Q: A methionine on a helix of RuvC, the bacterial crossover junction endodeoxyribonuclease, has two nanobody tryptophans against it. Here are the two chains, each numbered sequentially.

Target: MATTVRILGIDPGSRKTGYGIIESSGHRNVHVANGCLSLGDGELAPRLLKILRGLSEIIEEYAPEEVAIEETFVNRANAASALVLGQARGAAICAIAGSGVPMAEYAAAQVKVAIAGNGRAEKQQVQHMVKVLLNLQDKLSPDASDALAVALTHAHVRGTRVKTGIALSKAWG

Starting nanobody: QVQLVETGGGLVQPGGSLRLSCTASGFISDYGWMTWYRQAPGKQRELVAVIHKDGFMLNYTDSVRGRFTISRDNTKNMVYLQMNSLKPEDTAVYYCNVEWDDSWGQGTQVTVSS

The two are predicted to dock like this:
Amino acid sequence: MATTVRILGIDPGSRKTGYGIIESSGHRNVHVANGCLSLGDGELAPRLLKILRGLSEIIEEYAPEEVAIEETFVNRANAASALVLGQARGAAICAIAGSGVPMAEYAAAQVKVAIAGNGRAEKQQVQHMVKVLLNLQDKLSPDASDALAVALTHAHVRGTRVKTGIALSKAWG
Amino acid sequence: QVQLVETGGGLVQPGGSLRLSCTASGFISDYGWMTWYRQAPGKQRELVAVIHKDGFMLNYTDSVRGRFTISRDNTKNMVYLQMNSLKPEDTAVYYCNVEWDDSWGQGTQVTVSS
């Protein structure tokens, strides 16, 4: 039986936080909604609160059954901005935790492999495939597209786990 | 430069079936996505179906969903398009491609006519 699951994908950011909702059943993924929380350039604490409240409202409105969020990458060149991004991500995680909805995390490379077929793919390639995979014709904001890519990655991982119950050793290579 | 070869086209009656096959130079397992397109006379080339290299994630244009099935066999280095319940509006030259490449094969003609 192909069970339909509603997935919320989140692309956290301190100035804009993207979200995307899909319904996934077997190989089929159907777009439900997407958007972006515009947080502005003001003080950090009010921006984090907008993330918490905004995502809590989105979760309440769309009632996703599973949530997928992108991991933060840190290196020496981006440590200060990565700390702020980590705080934005933390606010998003609090919204998810408050809802009780199960959460999964994905590295940027995992998203690229799942959506573009290549871990070194450019952002444009990922964004193109999001539209192809969801039959979307209209322009997407980059943040909304990235959030949908995270949701689709989760759908892919769910699907391959079901498929690889027998073929796990062959698929994970 | 990728070289693509499509086969399996032909003339069929409405409601009939055809199976298209595609191979590419090199190994298709090296391409993240394999895609079928079609182009009817006087129209733009349109996407029909797409399949991920792991064979699980895939999609179709709405007009063929439920009638067409894309699949791949990496061991045979082949991508397939099974076309059932064919309609006159499916008449077109069908092309396979790898995403991110502008090279095209000659395609294979599918004609659905009584």
């Amino acid at each position: 039986m192909a069970t339909t699951v509603r997935i919320l994908g989140i692309d956290p950011g301190s100035r804009k936080t993207g979200y995307g909702i899909i319904e996934s059943s077997g190989h089929r993924n159907v777009h439900v909604a997407n958007g972006c929380l515009s947080l502005g350039d003001g003080e950090l604490a009010p921006r984090l609160l907008k993330i918490l409240r905004g995502l809590s409202e989105i979760i309440e409105e769309y009632a996703p059954e599973e949530v997928a969020i992108e991991e933060t990458f840190v290196n020496r060149a981006n440590a200060a901005s990565a700390l702020v991004l980590g705080q934005a991500r933390g606010a998003a995680i609090c919204a998810i935790a408050g809802s009780g909805v199960p959460m999964a995390e994905y590295a940027a490379a995992q998203v690229k492999v799942a959506i573009a077929g290549n871990g070194r793919a450019e952002k444009q390639q990922v964004q193109h495939m999001v539209k192809v995979l969801l039959n979307l014709q209209d322009k997407l904001s980059p943040d909304a597209s990235d959030a949908l890519a995270v949701a689709l990655t989760h759908a892919h991982v769910r699907g391959t786990r079901v498929k690889t119950g027998i073929a796990l050793s062959k698929a994970w290579g | 430069q990728v070289q693509l070869v499509e086969t399996g086209g032909g003339l069929v009656q409405p409601g009939g079936s055809l199976r298209l096959s595609c191979t590419a130079s090199g190994f298709i397992s090296d391409y993240g996505w394999m895609t079928w397109y079609r182009q009817a006379p006087g129209k733009q080339r349109e996407l029909v179906a797409v399949i991920h290299k792991d064979g699980f994630m895939l999609n179709y244009t709405d007009s063929v969903r439920g009638r067409f099935t894309i699949s791949r066999d990496n061991t045979k280095n082949m991508v397939y398009l099974q076309m059932n319940s064919l309609k006159p509006e499916d008449t077109a030259v069908y092309y396979c491609n790898v995403e991110w490449d502008d090279s095209w094969g000659q395609g294979t003609q599918v004609t659905v006519s009584s």

How should I read what follows?

A: The structures and the effects on binding are all computed, not measured. The methionine is the target's M129. Every swap is in the nanobody, and each mutant is compared with the template, the best design so far.

Q: In CDR2, F56 lies against the target's H27 and G159, and its backbone hydrogen-bonds to H27. If F56G were built, would it be expected to beat the template?

A: Probably not; they'd be about even. Glycine keeps the backbone bond, so the ring seems dispensable here.

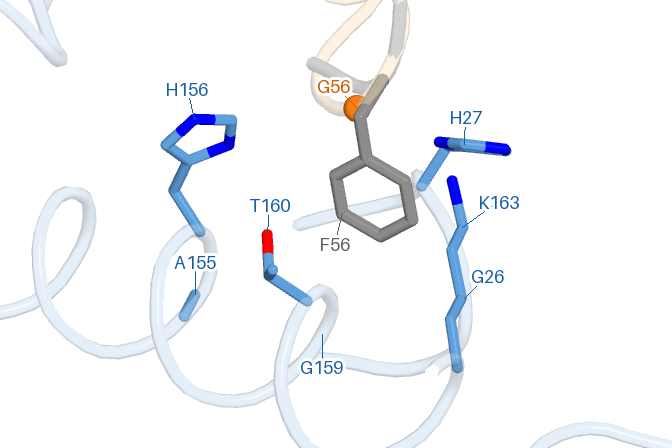
F56G near target H27 and G159, with the old side chain gray, the new one orange and target residues blue. Dashes in these pictures mark polar contacts in a single prediction; the text follows the consensus of the predictions, so the two can differ.

Q: In CDR2, K53 bonds to the target's G117 backbone, D54 bonds to H156 and L58 touches H27. In CDR3, W100 covers Q125, H128 and M129. True or false: K53R/D54N/L58M/W100G is predicted to favor binding.

A: False; it should disfavor binding. R53 keeps its bond, but N54 and M58 only graze the target and G100 loses hold. Removing the large ring is a plausible cause, though it isn't isolated.

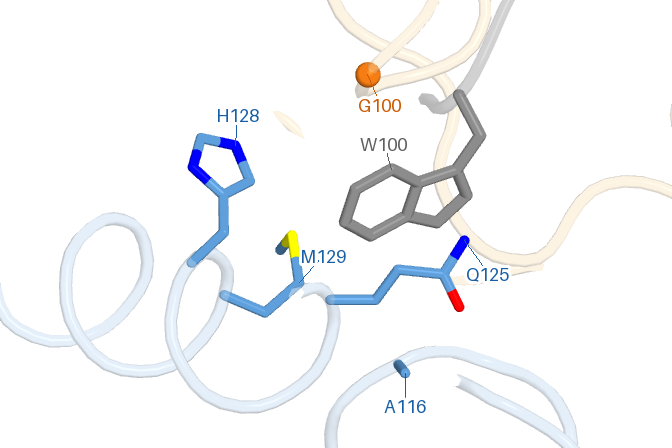
W100G beside target Q125, H128 and M129.

Q: Take K53I/F56Y/W100F, replacing that bonded lysine and both rings. Is it bad news for predicted binding?

A: No, good news: it rises, and this becomes the template. I53 has no lasting contact, Y56 additionally reaches the target's H156, and F100 covers the same residues as tryptophan. The credit can't be divided among them.

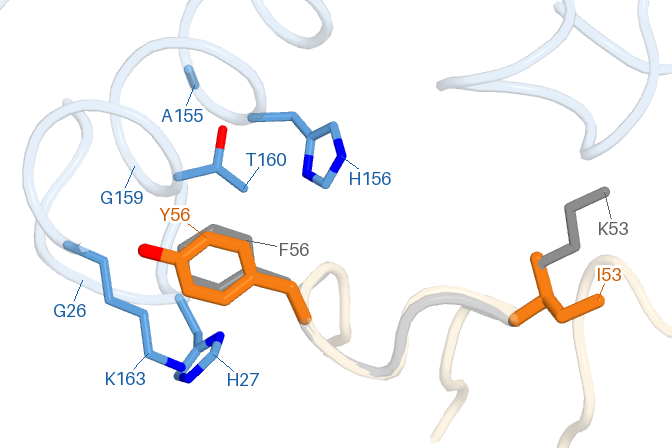
F56Y and K53I, with target H27, H156 and G159.

Q: F100 now rests on the target's Q125, H128 and M129. Is F100I modelled as a tighter or a looser binder?

A: Looser. Isoleucine reaches A116 and keeps Q125 and M129, but misses H128. A flat ring probably covers this helical surface better than a short, branched side chain.

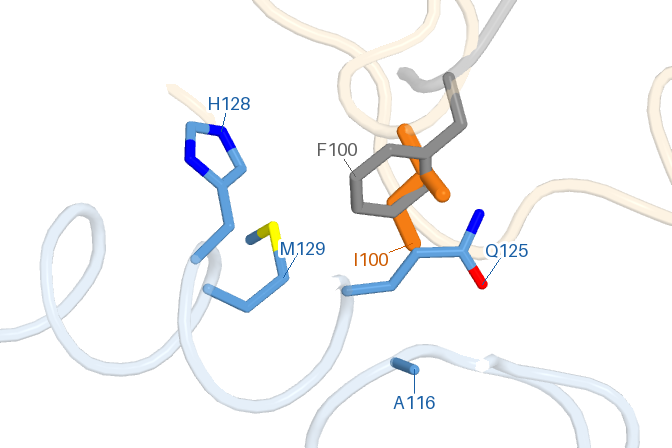
F100I among target A116, Q125, H128 and M129.

Q: Y56 contacts the target's H27, H156 and G159. Is Y56G expected to engage the target more strongly?

A: Yes, more strongly, and it is the new template. G56 only brushes G26 and H27, but the binder's Y31 gains V113 and G117, and its M57 gains A155, while W33 loses A116. The loops may settle differently without the ring. Glycine was neutral in the starting design, so its benefit seems to depend on context.

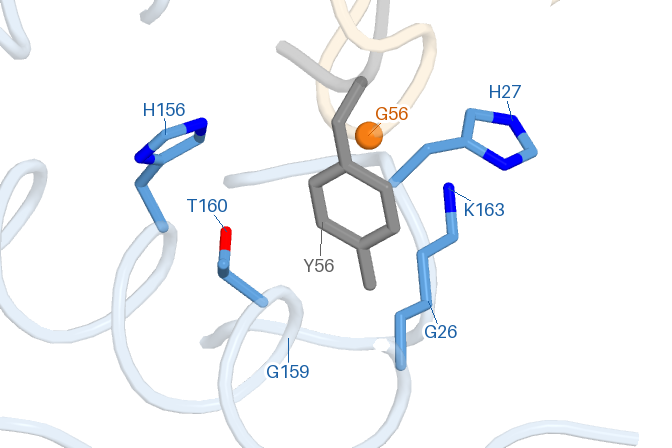
Y56G near target G26, H27 and H156.

Q: N59 in CDR2 bonds to the target's R28, N135 and the backbone of V132 and L133. G56 makes little contact, and F100 spans A116, Q125, H128 and M129. Would G56D/N59Y/F100S be expected to outdo the template?

A: Probably not; it would fall far short. No reliable binding arrangement emerges. Giving up both the asparagine's bonding network and the aromatic ring may be too much.

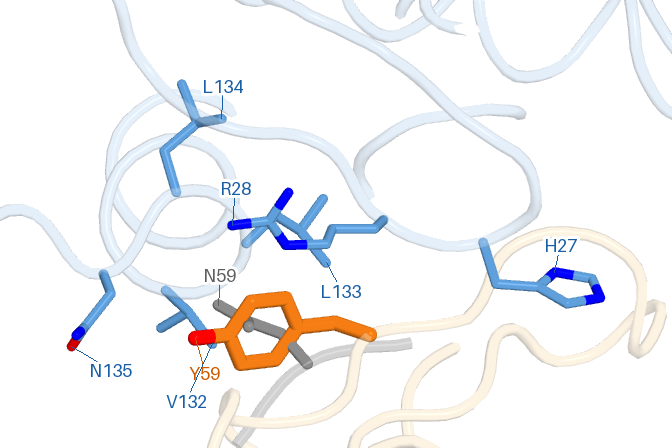
N59Y by target R28, V132, L133 and N135.

Q: G32 in CDR1 grazes the target's G117. In CDR2, H52 leans on H156, I53 is free, and L58 pairs backbones with H27. True or false: G32L/H52R/I53K/L58M should favor binding in the prediction.

A: True, and it takes over as template. L32 lies against A116 and G117, while R52 bonds to H156 and the A114 backbone. K53 stays free and M58 keeps the pairing. The binder's M57 gains L152, though Y31 loses its contacts and D54 its H156 bond. Leucine's added surface and arginine's reach are plausible contributors.

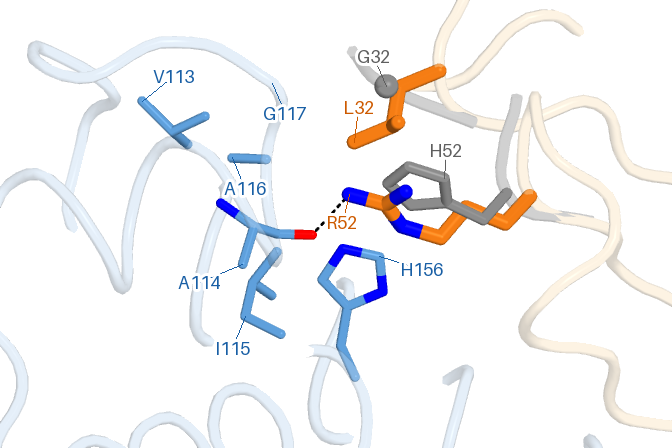
H52R and G32L with target A114, A116, G117 and H156.

Q: R52 bridges the target's A114 and H156, G56 skims G26 and H27, and F100 covers the M129 patch. Does R52H/G56Y/F100W spell trouble for computed binding?

A: Yes, it suffers badly. H52 still touches H156 but makes neither hydrogen bond. Y56 adds contacts around G26 and H27, and W100 keeps the patch, so suspicion falls on losing arginine, without proof.

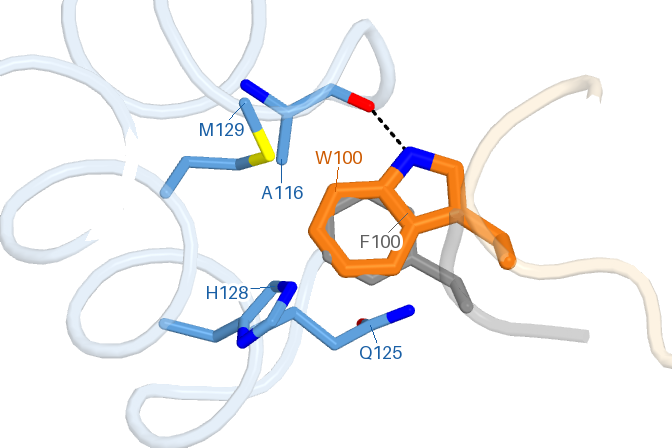
F100W against target A116, Q125, H128 and M129.

Q: R52Y alone replaces that bridging arginine. Is the predicted binding tighter or looser?

A: Much looser. Tyrosine keeps the bond to the target's A114 backbone and touches H156, but no longer bonds to it. The binder's M57 also leaves L152 and A155. Arginine's long, flexible chain, tipped with several hydrogen-bond donors, probably serves both partners in a way a rigid ring doesn't.

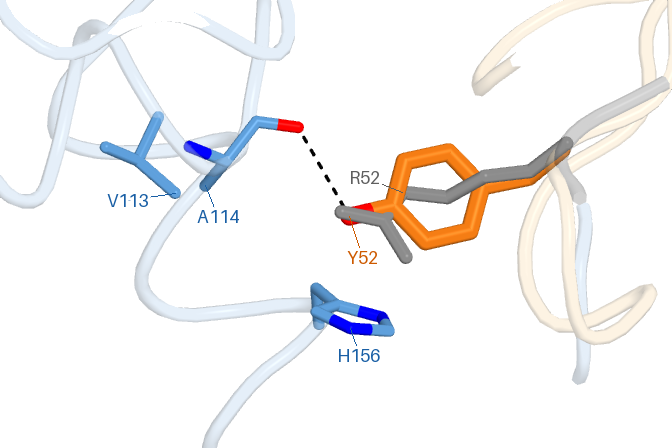
R52Y with target V113, A114 and H156.

Q: G56 hardly meets the target's G26 and H27. Should G56Q let the modelled binder engage more strongly?

A: No, about as strongly. Q56 makes a backbone bond to H27 and reaches K163, while the binder's M57 trades L152 and A155 for L133. That trade seems affordable, suggesting that M57's shift alone doesn't explain R52Y.

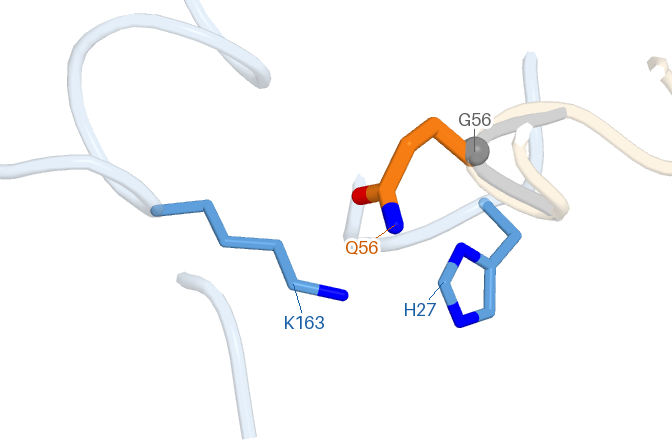
G56Q beside target H27 and K163.

Q: V50 in CDR2 touches the target's V132, and N59 bonds to V132, L133 and N135. E99 in CDR3 bonds to H128 and contacts M129. Would V50Q/N59G/E99D be predicted to beat the template?

A: Probably not; it would trail far behind, with no dependable placement on the target. It puts a polar group at a greasy contact, removes the bonding amide and shortens the acid. Any of these could matter.

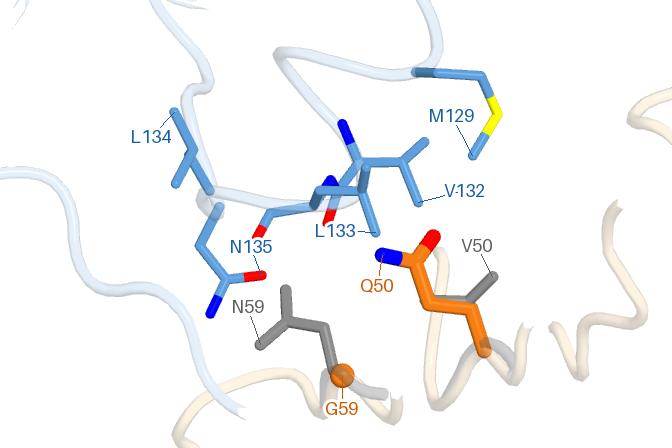
V50Q and N59G, laid onto the template's pose, with target V132, L133 and N135.

Q: W33 in CDR1 bonds to the target's I115 backbone and rests on M129 and L133. R52 bridges A114 and H156, G56 is nearly free, and E99 bonds to H128. True or false: W33L/R52Y/G56L/E99S is computed to favor binding.

A: False; it strongly disfavors it, and the complex can't be modelled with confidence. R52Y is already costly alone, and leucine lacks tryptophan's ring NH for bonding, which may add to the damage.

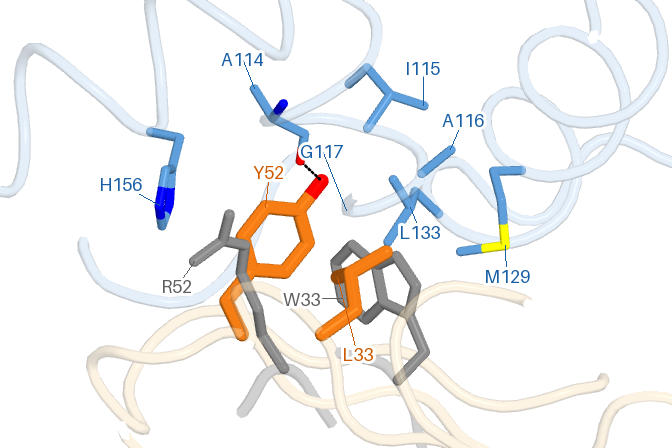
R52Y and W33L near target A114, I115, M129 and H156.

Q: E99 bonds to the target's H128 and touches M129. Is E99Y bad news for predicted binding?

A: Yes, it suffers. Tyrosine keeps the bond and lies against both residues, but the neighboring F100 loses A116, H128 and M129. The new ring apparently crowds out the existing one.

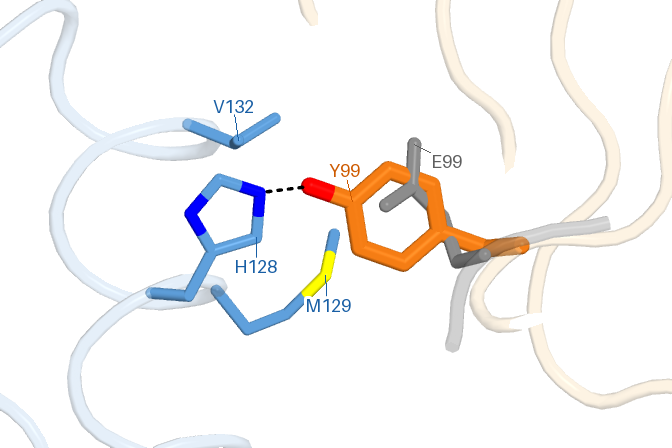
E99Y by target H128, M129 and V132.

Q: In CDR2, R52 holds the target's A114 and H156, G55 and G56 skim H27, and M57 nestles against L152, A155 and H156. Is R52S/G55L/G56N/M57K expected to bind more tightly or more loosely?

A: Far more loosely, with no trustworthy pose. Serine is probably too short to bridge, and lysine brings charge to a largely nonpolar spot, but the individual costs are unknown.

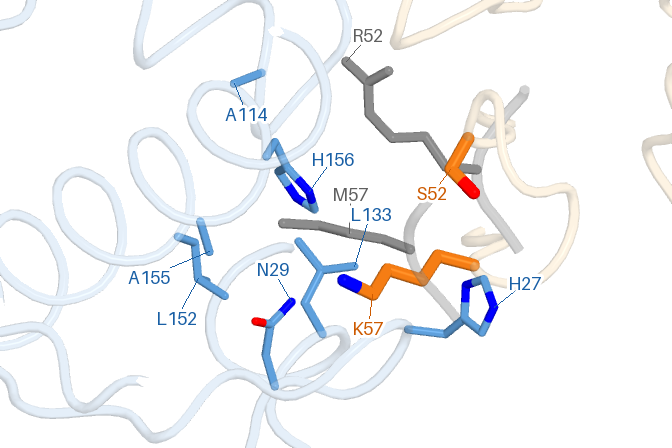
M57K and R52S with target A114, L152, A155 and H156.

Q: D54 in CDR2 now only brushes the target's H156. Will D54G strengthen the predicted engagement?

A: No, it stays about the same. G54 makes no lasting contact, and the binder's F100 slips off H128 without evident cost. With R52 bonding to H156, the aspartate seems to have little to do.

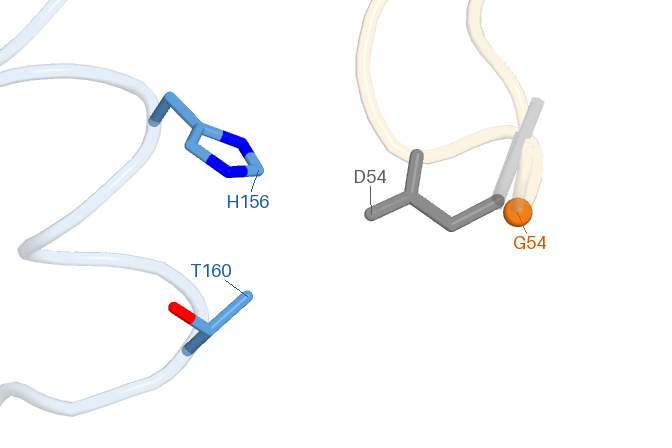
D54G near target H156 and T160.

Q: V50 touches the target's V132, M58 pairs with H27, and F100 covers the M129 patch. If built, would V50S/M58K/F100Y be expected to surpass the template?

A: Probably not; it would fall well short by a large margin. Its position on the target is uncertain, so contacts offer no explanation. All three swaps add polarity, which might suit these surfaces poorly.

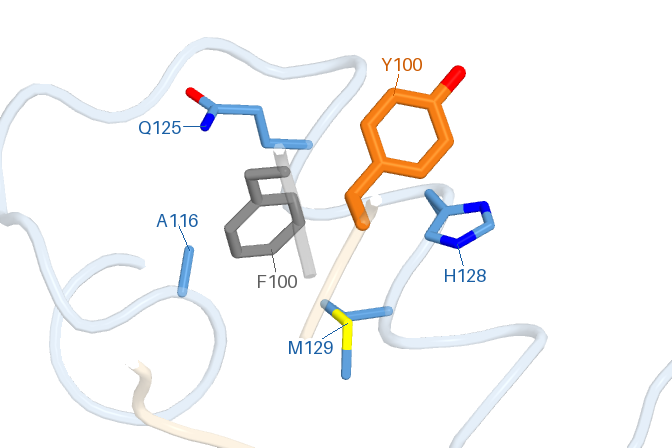
F100Y with target A116, Q125, H128 and M129.

Q: R52 bonds to the target's A114 and H156, K53 is free, G56 grazes G26 and H27, and F100 sits on the M129 patch. True or false: R52H/K53R/G56Y/F100G would favor binding as modelled.

A: False; it would disfavor it heavily. H52 loses both bonds, R53 and G100 hold nothing, and the binder's L47 leaves V132. Y56 gains a bond to the G26 backbone, which seemingly can't offset weakening two anchors.

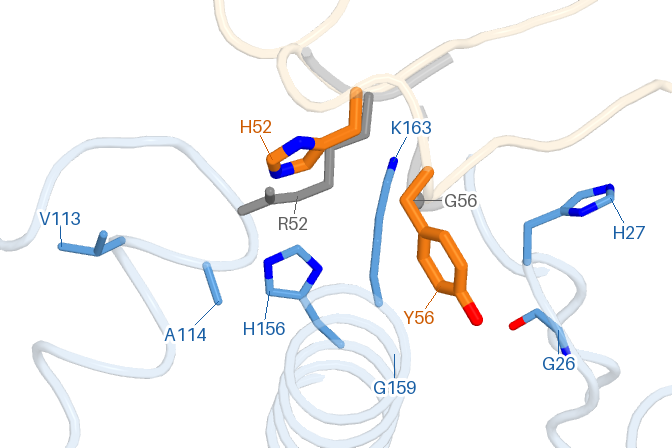
G56Y and R52H with target G26, H27, A114 and H156.

Q: R52H/G56Y/E99F/F100W replaces the bridging arginine, the nearly free glycine, the glutamate bonded to the target's H128 and the ring on M129. Is that bad news for computed binding?

A: Yes, it drops sharply. H52 again lacks the bonds, F99 finds no stable contact, and W100 misses A116, although Y56 engages G26, H27 and G159. The mutant without E99F also falls far behind, so that swap's share is unclear.

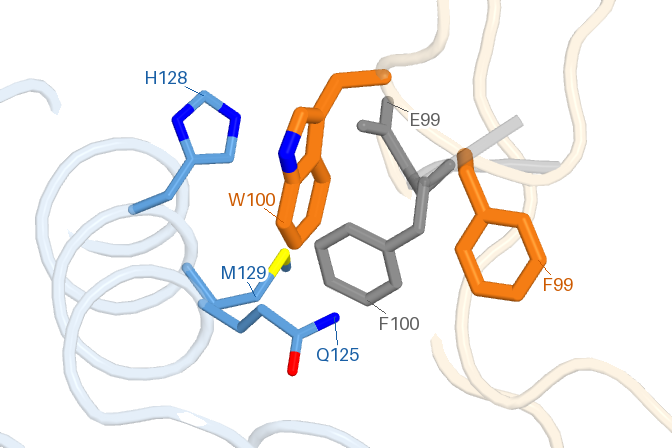
F100W and E99F by target Q125, H128 and M129, with the old binder laid onto the new pose.

Q: Which design comes out best overall?

A: The one carrying G32L/H52R/F56G/L58M/W100F. Its interface is modelled confidently, and it is predicted to bind far better than the start.

Its sequence: QVQLVETGGGLVQPGGSLRLSCTASGFISDYLWMTWYRQAPGKQRELVAVIRKDGGMMNYTDSVRGRFTISRDNTKNMVYLQMNSLKPEDTAVYYCNVEFDDSWGQGTQVTVSS

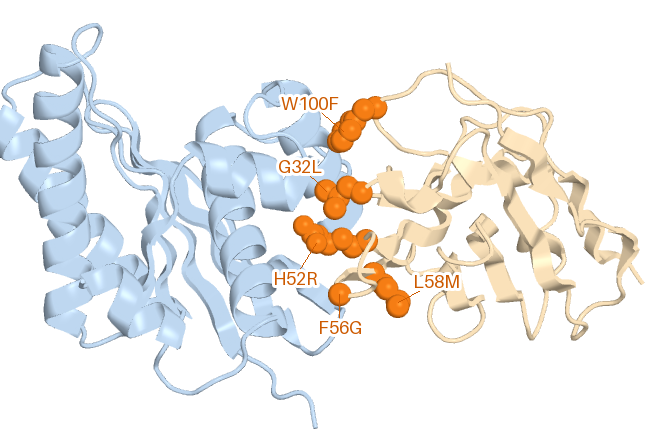
The whole final complex, with the target pale blue, the binder pale orange and side chains that differ from the start as orange spheres.

Q: What does this target want from a binder?

A: The predictions favor nonpolar cover for its helices, combined with hydrogen bonds to its exposed backbone. Single swaps support arginine at binder position 52, bridging the target's A114 and H156, an aromatic ring at 100 over M129, and glutamate at 99, bonding to H128 without crowding that ring.

Other preferences rest on contacts and combined swaps. They favor W33 on the target's I115, M129 and L133, and N59 bonding to the V132 and L133 backbone and N135. They also favor nonpolar side chains at 32 against A116, at 47 and 50 against V132, and at 57 against L152 and A155, with the backbone at 58 paired to H27.

Positions 54 and 56 look more forgiving, and glycine serves at either. The predictions argue against a ring at 52 or 99, a small or branched side chain at 100, and several swaps at once that strip the hydrogen bonds or make the nonpolar contacts polar.